Mutating a nanobody against a COMM domain protein

The target is a COMM domain-containing protein from Phasmatodea, possibly a single domain of it.

Target sequence: MPNKSLESISNALTSEQVFLEFLNRCIDEICGRKGPAYEVFKSSANWSLEEFKEFTKSIKIFFYEAVTKHWHKDELLENLDDLESSRQQLVLECLKIRKDEINVALQRDTCAISGPVLEDFDWSLKWVMGSSKLSSLREPLLTVDFHTSQGREKPTSISSETKPKINTVSLELDKQELKTLVSALQKAQDVLTSWQS

Starting nanobody, numbered sequentially along the chain: QVQLVESGGGLVQAGGSLRLSCAASESIRVLEYMGWFRQAPGPEREFVATISSLRGTTYYRNSVKGRFTISRDNAKNTVYLQMNNMKPEDTAVYYCAAGFSAPYDNAEFLQYWGQGTQVTVSS

The predicted pose of the binder on its target:
């Protein structure tokens, strides 16, 4: 079924250059970068702020669905049927080039909805001396800093307002606690591997 | 993912000419801005020229206006920089760069960068 929002946007943005800019900015917003600015587009399209938000959302939903539902060319062309050929080609080329970027962004958002995503970690080893006057004991302690991100709002949201936030969670682990953590991570990996096979 | 590969660098005498090419691994039609930057010894890459996708609007650094010409060939997925009347101060590593959107402010940068090609102008 043809996408009526895309048709309306194409008709309002009579310049192919401005149409392309709008598409790319909407995809930028899906990907966590700065999206389209109302002040830039309002004079070109004569849109109210409410119309601008709705059209921005509609484009983001189009690209979100095209990517997540793995639309083939025939399905894409059905959605674009009312657009002239040059506008159809611009949409198809944007999707082709930016599909992997959109997929990565959507996967990060999905993970963030279910919880923080581990981006990186750092560690340091320190020795803790026993304070007993009868003996001096050294015990290794591992300090691990996990650098996590929350991701951003789902693409169906009007706004992906912020860049991913990086939070750091610090732990001090003795040898046994480290073994327990590694074992738990290995069990999780085994489940994921068996689930994917 | 778009890969950019520069070519055409080398050694040229002052007053001579050189043509740089930047080949893209994907269609460049929807890369709204493509252009050239250069880096002499120092921390910053210096703007040289950009060209827009559909209108072909060009912008040049003042010091290269009239000497350098940027062009694009969408059929070959290639952007060119024709450099004429070259001067020793044009010596630098030249980078091709591309992005999807015009900058709204000075902090925005192009998303794709090539590895660079050395241009050396001898006196």
């Amino acid at each position: 079924m043809p996408n009526k929002s895309l048709e309306s946007i194409s008709n309002a943005l009579t310049s192919e250059q401005v149409f392309l800019e709008f598409l790319n900015r909407c995809i930028d917003e899906i990907c966590g970068r700065k999206g389209p600015a109302y002040e830039v587009f309002k004079s070109s399209a004569n849109w109210s702020l409410e119309e601008f938000k709705e059209f921005t959302k509609s484009i983001k939903i189009f690209f979100y669905e095209a990517v997540t539902k793995h639309w083939h060319k025939d399905e894409l062309l059905e959605n674009l049927d009312d657009l002239e050929s040059s506008r159809q080609q611009l949409v198809l080329e944007c999707l082709k080039i930016r599909k992997d970027e959109i997929n990565v962004a959507l996967q990060r958002d999905t993970c963030a909805i279910s919880g923080p995503v581990l981006e990186d970690f750092d560690w340091s080893l320190k020795w803790v001396m026993g304070s007993s006057k009868l003996s001096s004991l050294r015990e290794p302690l591992l300090t691990v800093d996990f650098h996590t991100s929350q991701g951003r709002e789902k693409p169906t949201s009007i706004s992906s307002e912020t860049k991913p936030k990086i939070n750091t969670v610090s732990l001090e682990l003795d040898k046994q606690e480290l073994k327990t953590l590694v074992s738990a991570l290995q069990k999780a990996q085994d489940v994921l591997t068996s689930w994917q096979s | 993912q778009v890969q950019l590969v520069e070519s055409g660098g080398g050694l040229v005498q002052a007053g001579g000419s050189l043509r740089l090419s930047c080949a893209a691994s994907e269609s460049i039609r929807v890369l709204e801005y493509m252009g050239w930057f250069r880096q002499a010894p120092g921390p910053e890459r210096e703007f040289v020229a950009t060209i827009s996708s559909l209108r072909g609007t060009t912008y040049y650094r003042n010091s290269v206006k009239g000497r350098f010409t940027i062009s694009r060939d969408n059929a070959k997925n290639t952007v060119y920089l024709q450099m004429n009347n070259m001067k020793p101060e044009d010596t630098a590593v030249y980078y091709c760069a591309a992005g999807f959107s015009a900058p709204y402010d000075n902090a925005e940068f192009l998303q794709y960068w090539g590895q660079g090609t050395q241009v050396t102008v001898s006196s």

All structures and binding effects described here come from computation, and none has been measured.

What happens if the nanobody changes from R to H at position 29 and L to N at position 54? R29 forms a salt bridge with target E93 and touches L90, while L54 rests on target E16, Q17 and L20.

Prediction: This mutant binds more weakly, and no reliable bound structure emerges. Losing the salt bridge or the greasy leucine could be responsible. The starting design remains the parent sequence.

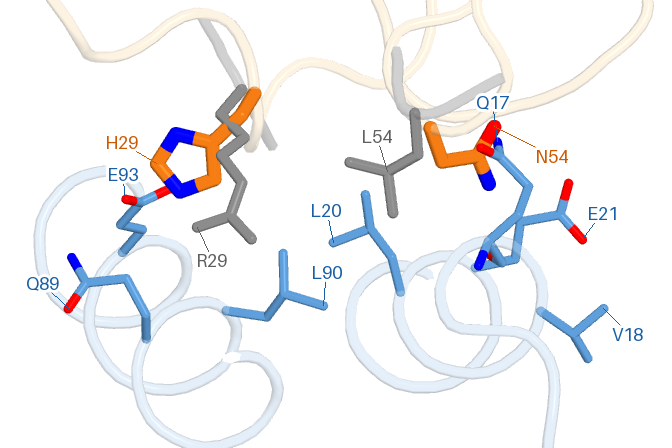
R29H and L54N overlaid on the parent's pose near target Q17, L20, L90 and E93, with old side chains gray, new ones orange and target residues blue. Each close-up shows one of several predicted models, with close polar atoms joined by dashes; only those that persist from model to model count as bonds in the text.

What about L to S at position 54 with F to T at position 100? L54 covers the patch around target Q17, and F100 in CDR3 lies against target N24, I97 and R98.

Prediction: Affinity is lower, the placement is uncertain, and the parent stays. Both mutations trade a large hydrophobic side chain for a small polar one, probably burying less surface.

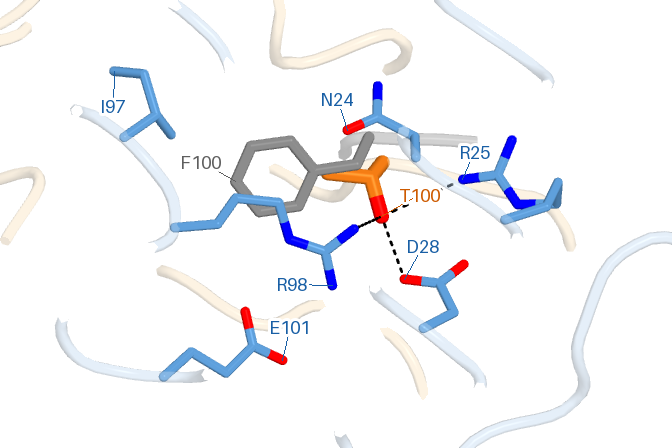
F100T near target N24, I97 and R98.

How does the nanobody take Y to F at position 104 with E to K at position 108? Y104 touches target R25, A37 and V40 and hydrogen bonds to the A37 backbone. E108 has no regular partner.

Prediction: The pair is tolerated, without a gain, and is not kept. Neither new residue holds a contact, which suggests that the tyrosine's interactions are dispensable.

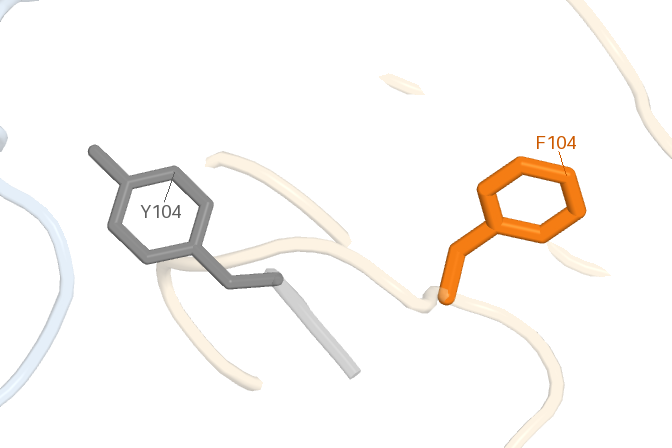
Y104F, with the parent overlaid on the mutant's pose and no target residue close enough to show.

Does S to P at position 52 matter? This CDR2 serine only grazes target Q17.

Prediction: Affinity is essentially unchanged, so the parent stands. P52 makes no lasting contact, while binder L54 slides from target E16 and L20 toward E21. The loop seems able to accommodate a rigid proline.

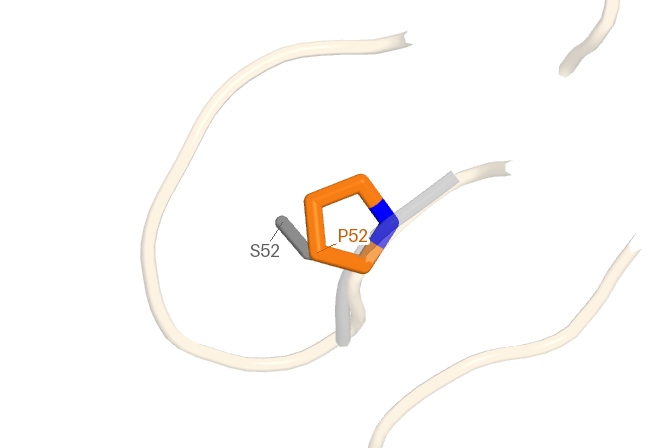
S52P, with the parent overlaid on the mutant's pose and no target residue within range.

What follows from R to S at position 55 with S to D at position 101? R55 brushes target S15 and Q17. S101 sits against target R25 and hydrogen bonds to D28.

Prediction: The effect is strongly negative, with no dependable docking, and the pair is dropped. Aspartate would put a negative charge beside target D28, though this mutant alone cannot assign blame.

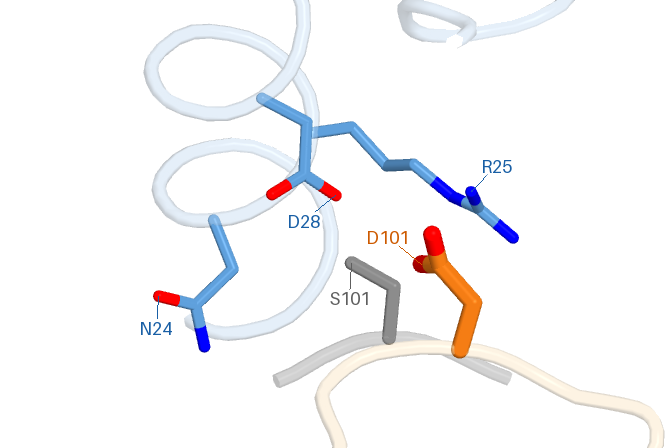
S101D overlaid on the parent's pose beside target N24, R25 and D28.

What does R to S at position 55 do by itself? The arginine has only that light contact with target S15 and Q17.

Prediction: The mutation is neutral and is not adopted. S55 still skims target Q17. The long, charged side chain appears unnecessary, which points to S101D as the problem in the previous mutant.

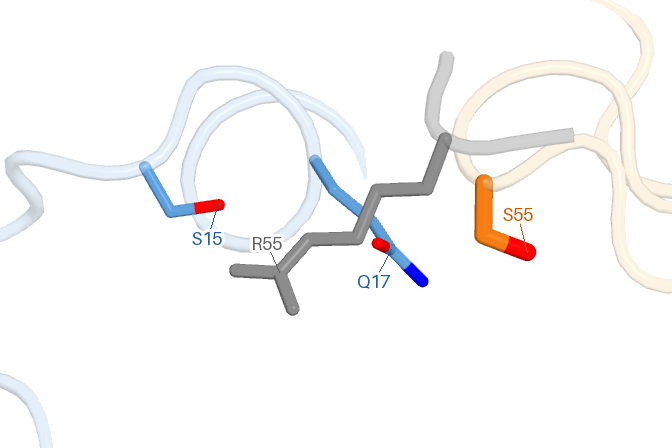
R55S beside target S15 and Q17.

How about S to E at position 101, replacing the serine that hydrogen bonds to target D28?

Prediction: This mutant binds much more weakly, lacks a convincing pose and is set aside. Both acids fare badly here despite the nearby target R25, perhaps through repulsion from D28 or crowding of a space that suits serine.

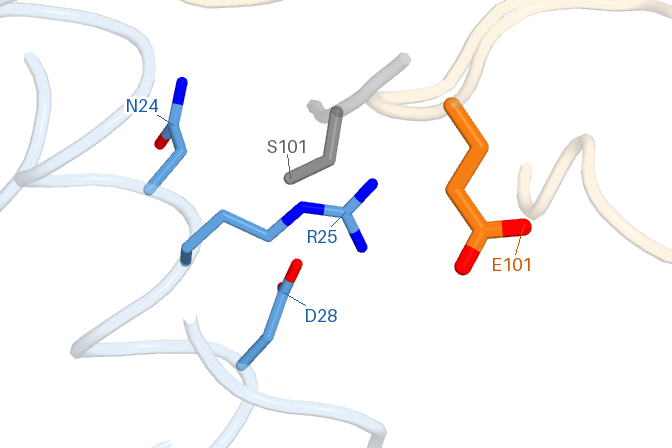
S101E overlaid on the parent's pose beside target N24, R25 and D28.

What if V to P at position 30 accompanies S to R at position 101? V30 nestles among target L20, E93, C94 and I97, its backbone hydrogen bonding to N24. S101 faces target R25 and D28.

Prediction: The pair is highly damaging and is discarded, with no trustworthy complex. Proline removes a backbone NH and may distort CDR1, while arginine may be too large for position 101. Either could explain the loss.

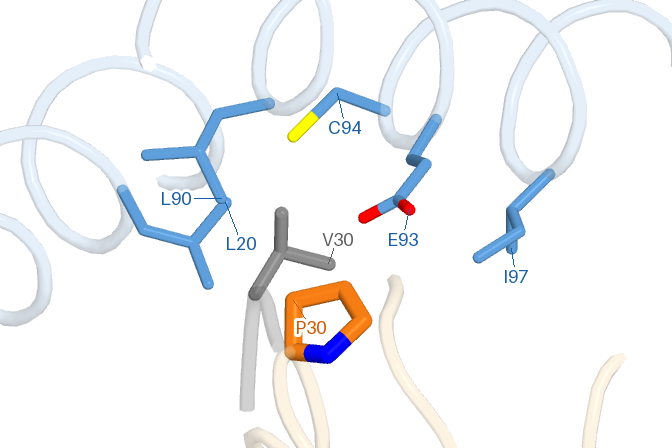
V30P among target L20, E93, C94 and I97.

What comes of G to S at position 56 with Y to F at position 112? Neither original residue has a steady contact with the target.

Prediction: The mutant binds more tightly and becomes the parent sequence. The pose shifts, bringing F112 and framework residue V2 against target I97, while S56 makes no regular contact. Removing the hydroxyl may help the ring settle on the hydrophobic isoleucine, although a contribution from S56 cannot be excluded.

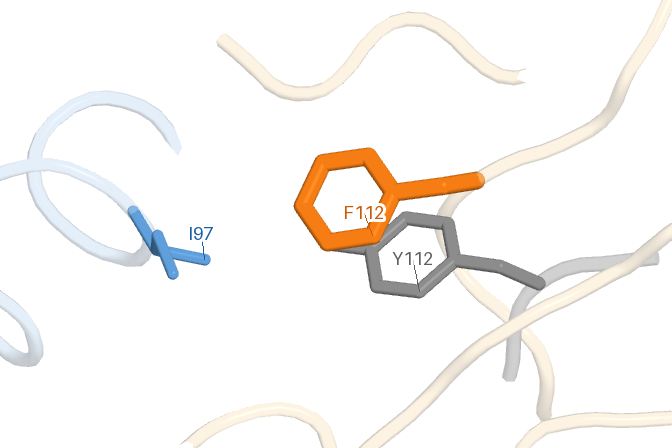
Y112F next to target I97.

How does this parent respond to L to F at position 31 with S to P at position 52? L31 just reaches target I97, and S52 now has no partner.

Prediction: Affinity is higher, and both mutations are carried forward. F31 presses on target I97, and P52 stays out of contact. Binder S27 gains a hydrogen bond to target E93, while S101 loses its bond to D28. Since S52P was neutral earlier, fuller coverage of I97 is the likelier cause.

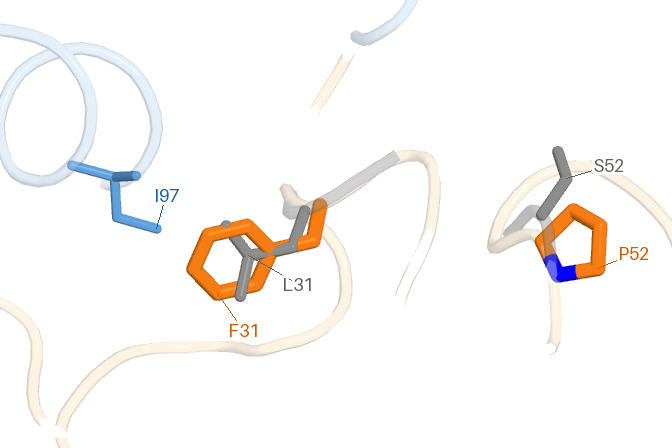
L31F and S52P, shown with target I97.

What is the effect of L to Y at position 54 with F to W at position 112? L54 now touches target Q17 and E21, and F112 lies on I97.

Prediction: The calculation strongly disfavors the pair, so the parent is retained. Y54 keeps only target Q17, and W112 makes just glancing contact with I97 and E101. One or both larger side chains may fit poorly.

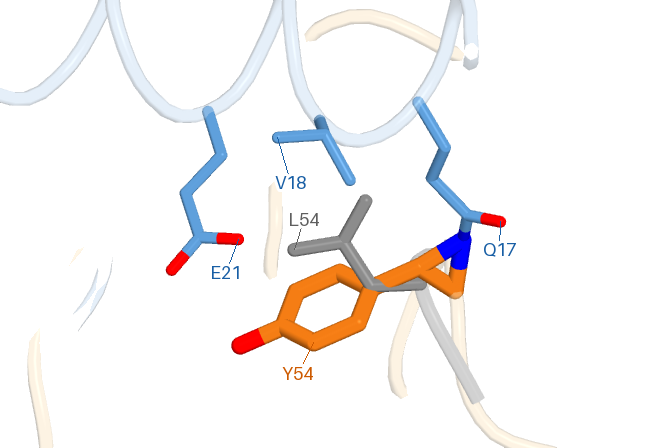
L54Y near target Q17, V18 and E21.

What about E to L at position 32 with Q to N at position 111? In this parent, E32 forms a salt bridge with target R25, and Q111 lightly touches target R33 and E101.

Prediction: Binding is far weaker, and neither mutation is kept. L32 rests on target E21, N111 loses contact, and the bond from binder S27 to target E93 disappears. Leucine cannot replace a polar interaction, which plausibly accounts for some of the loss.

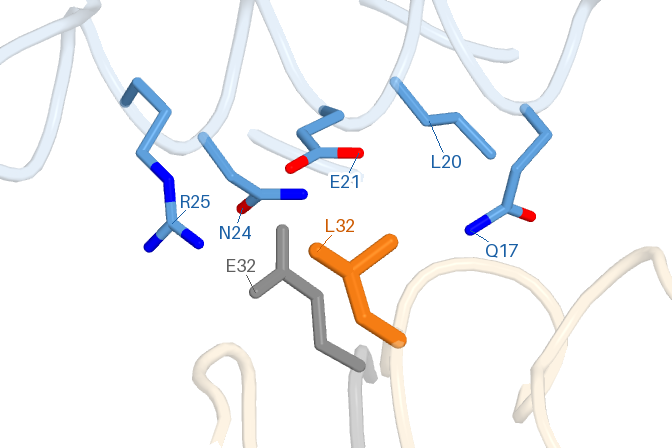
E32L near target E21, N24 and R25.

How do E to I at position 26 and V to I at position 30 fare? E26 lies along target K96 and I97, forming a salt bridge with K96. V30 fits against target E93, C94 and I97.

Prediction: Affinity is much lower, no clear binding position emerges, and the parent stays. I26 gives up the charge pairing, and I30 may overfill a snug site, but their effects cannot be separated.

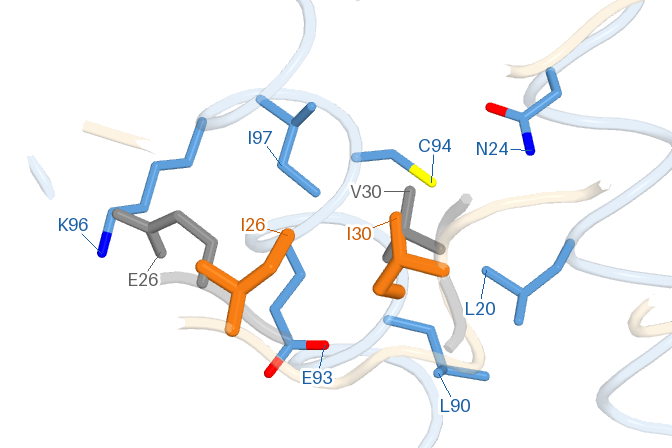
E26I and V30I near target E93, C94, K96 and I97.

What happens with E to Y at position 32, replacing the glutamate that pairs with target R25?

Prediction: The mutation is advantageous and gives a new parent sequence. Y32 lies across target N24, R25 and D28 and hydrogen bonds to D28. A broad ring with a polar tip seems to suit this surface, enough to offset losing both the R25 salt bridge and the one between binder R29 and target E93.

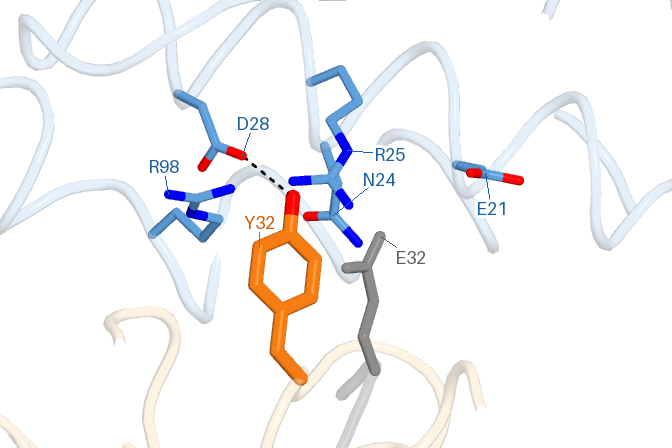
E32Y beside target N24, R25 and D28.

Does R to G at position 55 make a difference? R55 has no steady target contact in this parent.

Prediction: The effect is sharply negative, the pose becomes unreliable, and R55 stays. Contacts do not explain this. Since serine was tolerated in the starting design, glycine may make CDR2 too flexible.

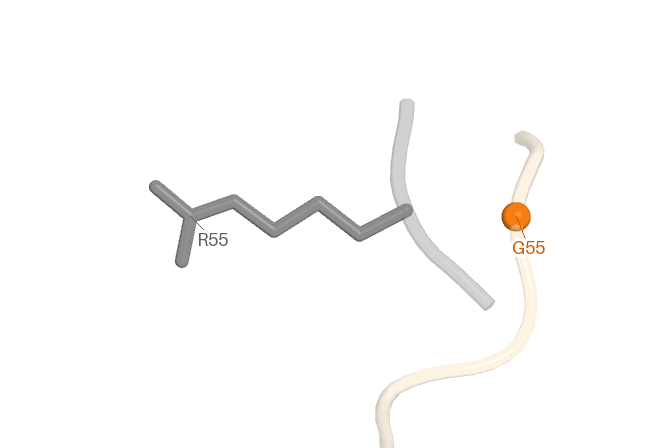
R55G overlaid on the parent's pose, with no target residue near enough to draw.

What results from Y to L at position 32 with L to F at position 110? Y32 spans target N24, R25 and D28, while L110 has no regular partner.

Prediction: This mutant binds much more weakly and is not adopted. The pose shifts, L32 meets target Q17, L20 and E21, and F110 finds no partner. Binder F31 and F112 both leave target I97. Both mutants containing L32 do poorly, suggesting a need for a polar group there, though each carries another mutation.

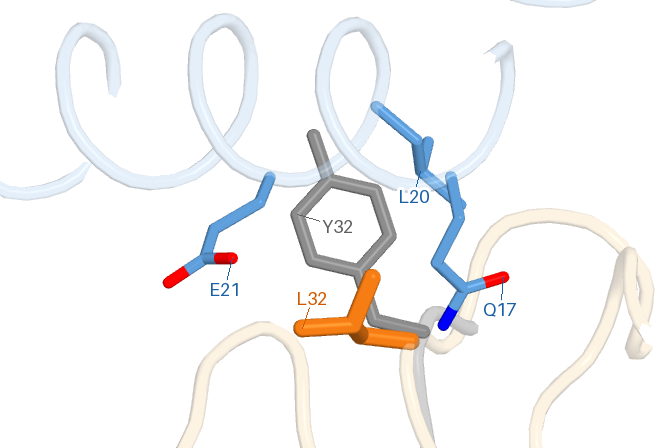
Y32L near target Q17, L20 and E21, with the parent overlaid on the mutant's pose.

The best design overall carries L31F, E32Y, S52P, G56S and Y112F. It is predicted to bind far more tightly than the start, with moderate confidence in the modelled interface.

Final sequence: QVQLVESGGGLVQAGGSLRLSCAASESIRVFYYMGWFRQAPGPEREFVATIPSLRSTTYYRNSVKGRFTISRDNAKNTVYLQMNNMKPEDTAVYYCAAGFSAPYDNAEFLQFWGQGTQVTVSS

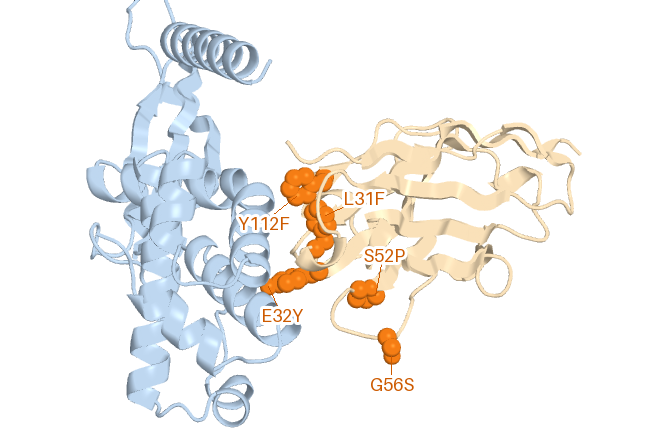
The final complex, with the target pale blue, the nanobody pale orange and side chains that differ from the start as orange spheres.

For this target, the predictions favor hydrophobic cover around I97, supplied by binder V2, V30, F31, F100 and F112. Binder V30 also fits against target E93 and C94, with its backbone bonded to N24, and F100 reaches target R98. At the polar edges, the favored design pairs an acid at position 26 with target K96, sets S27 against target E93, and uses a tyrosine at position 32 to cover target N24 and R25 and hydrogen bond to D28.

The clearest things to avoid are an acid at binder position 101 and glycine at 55. More tentatively, because they come only from paired mutations, the predictions also discourage leucine at 32, tryptophan at 112, threonine at 100, arginine at 101, and replacing E26, V30 or L54.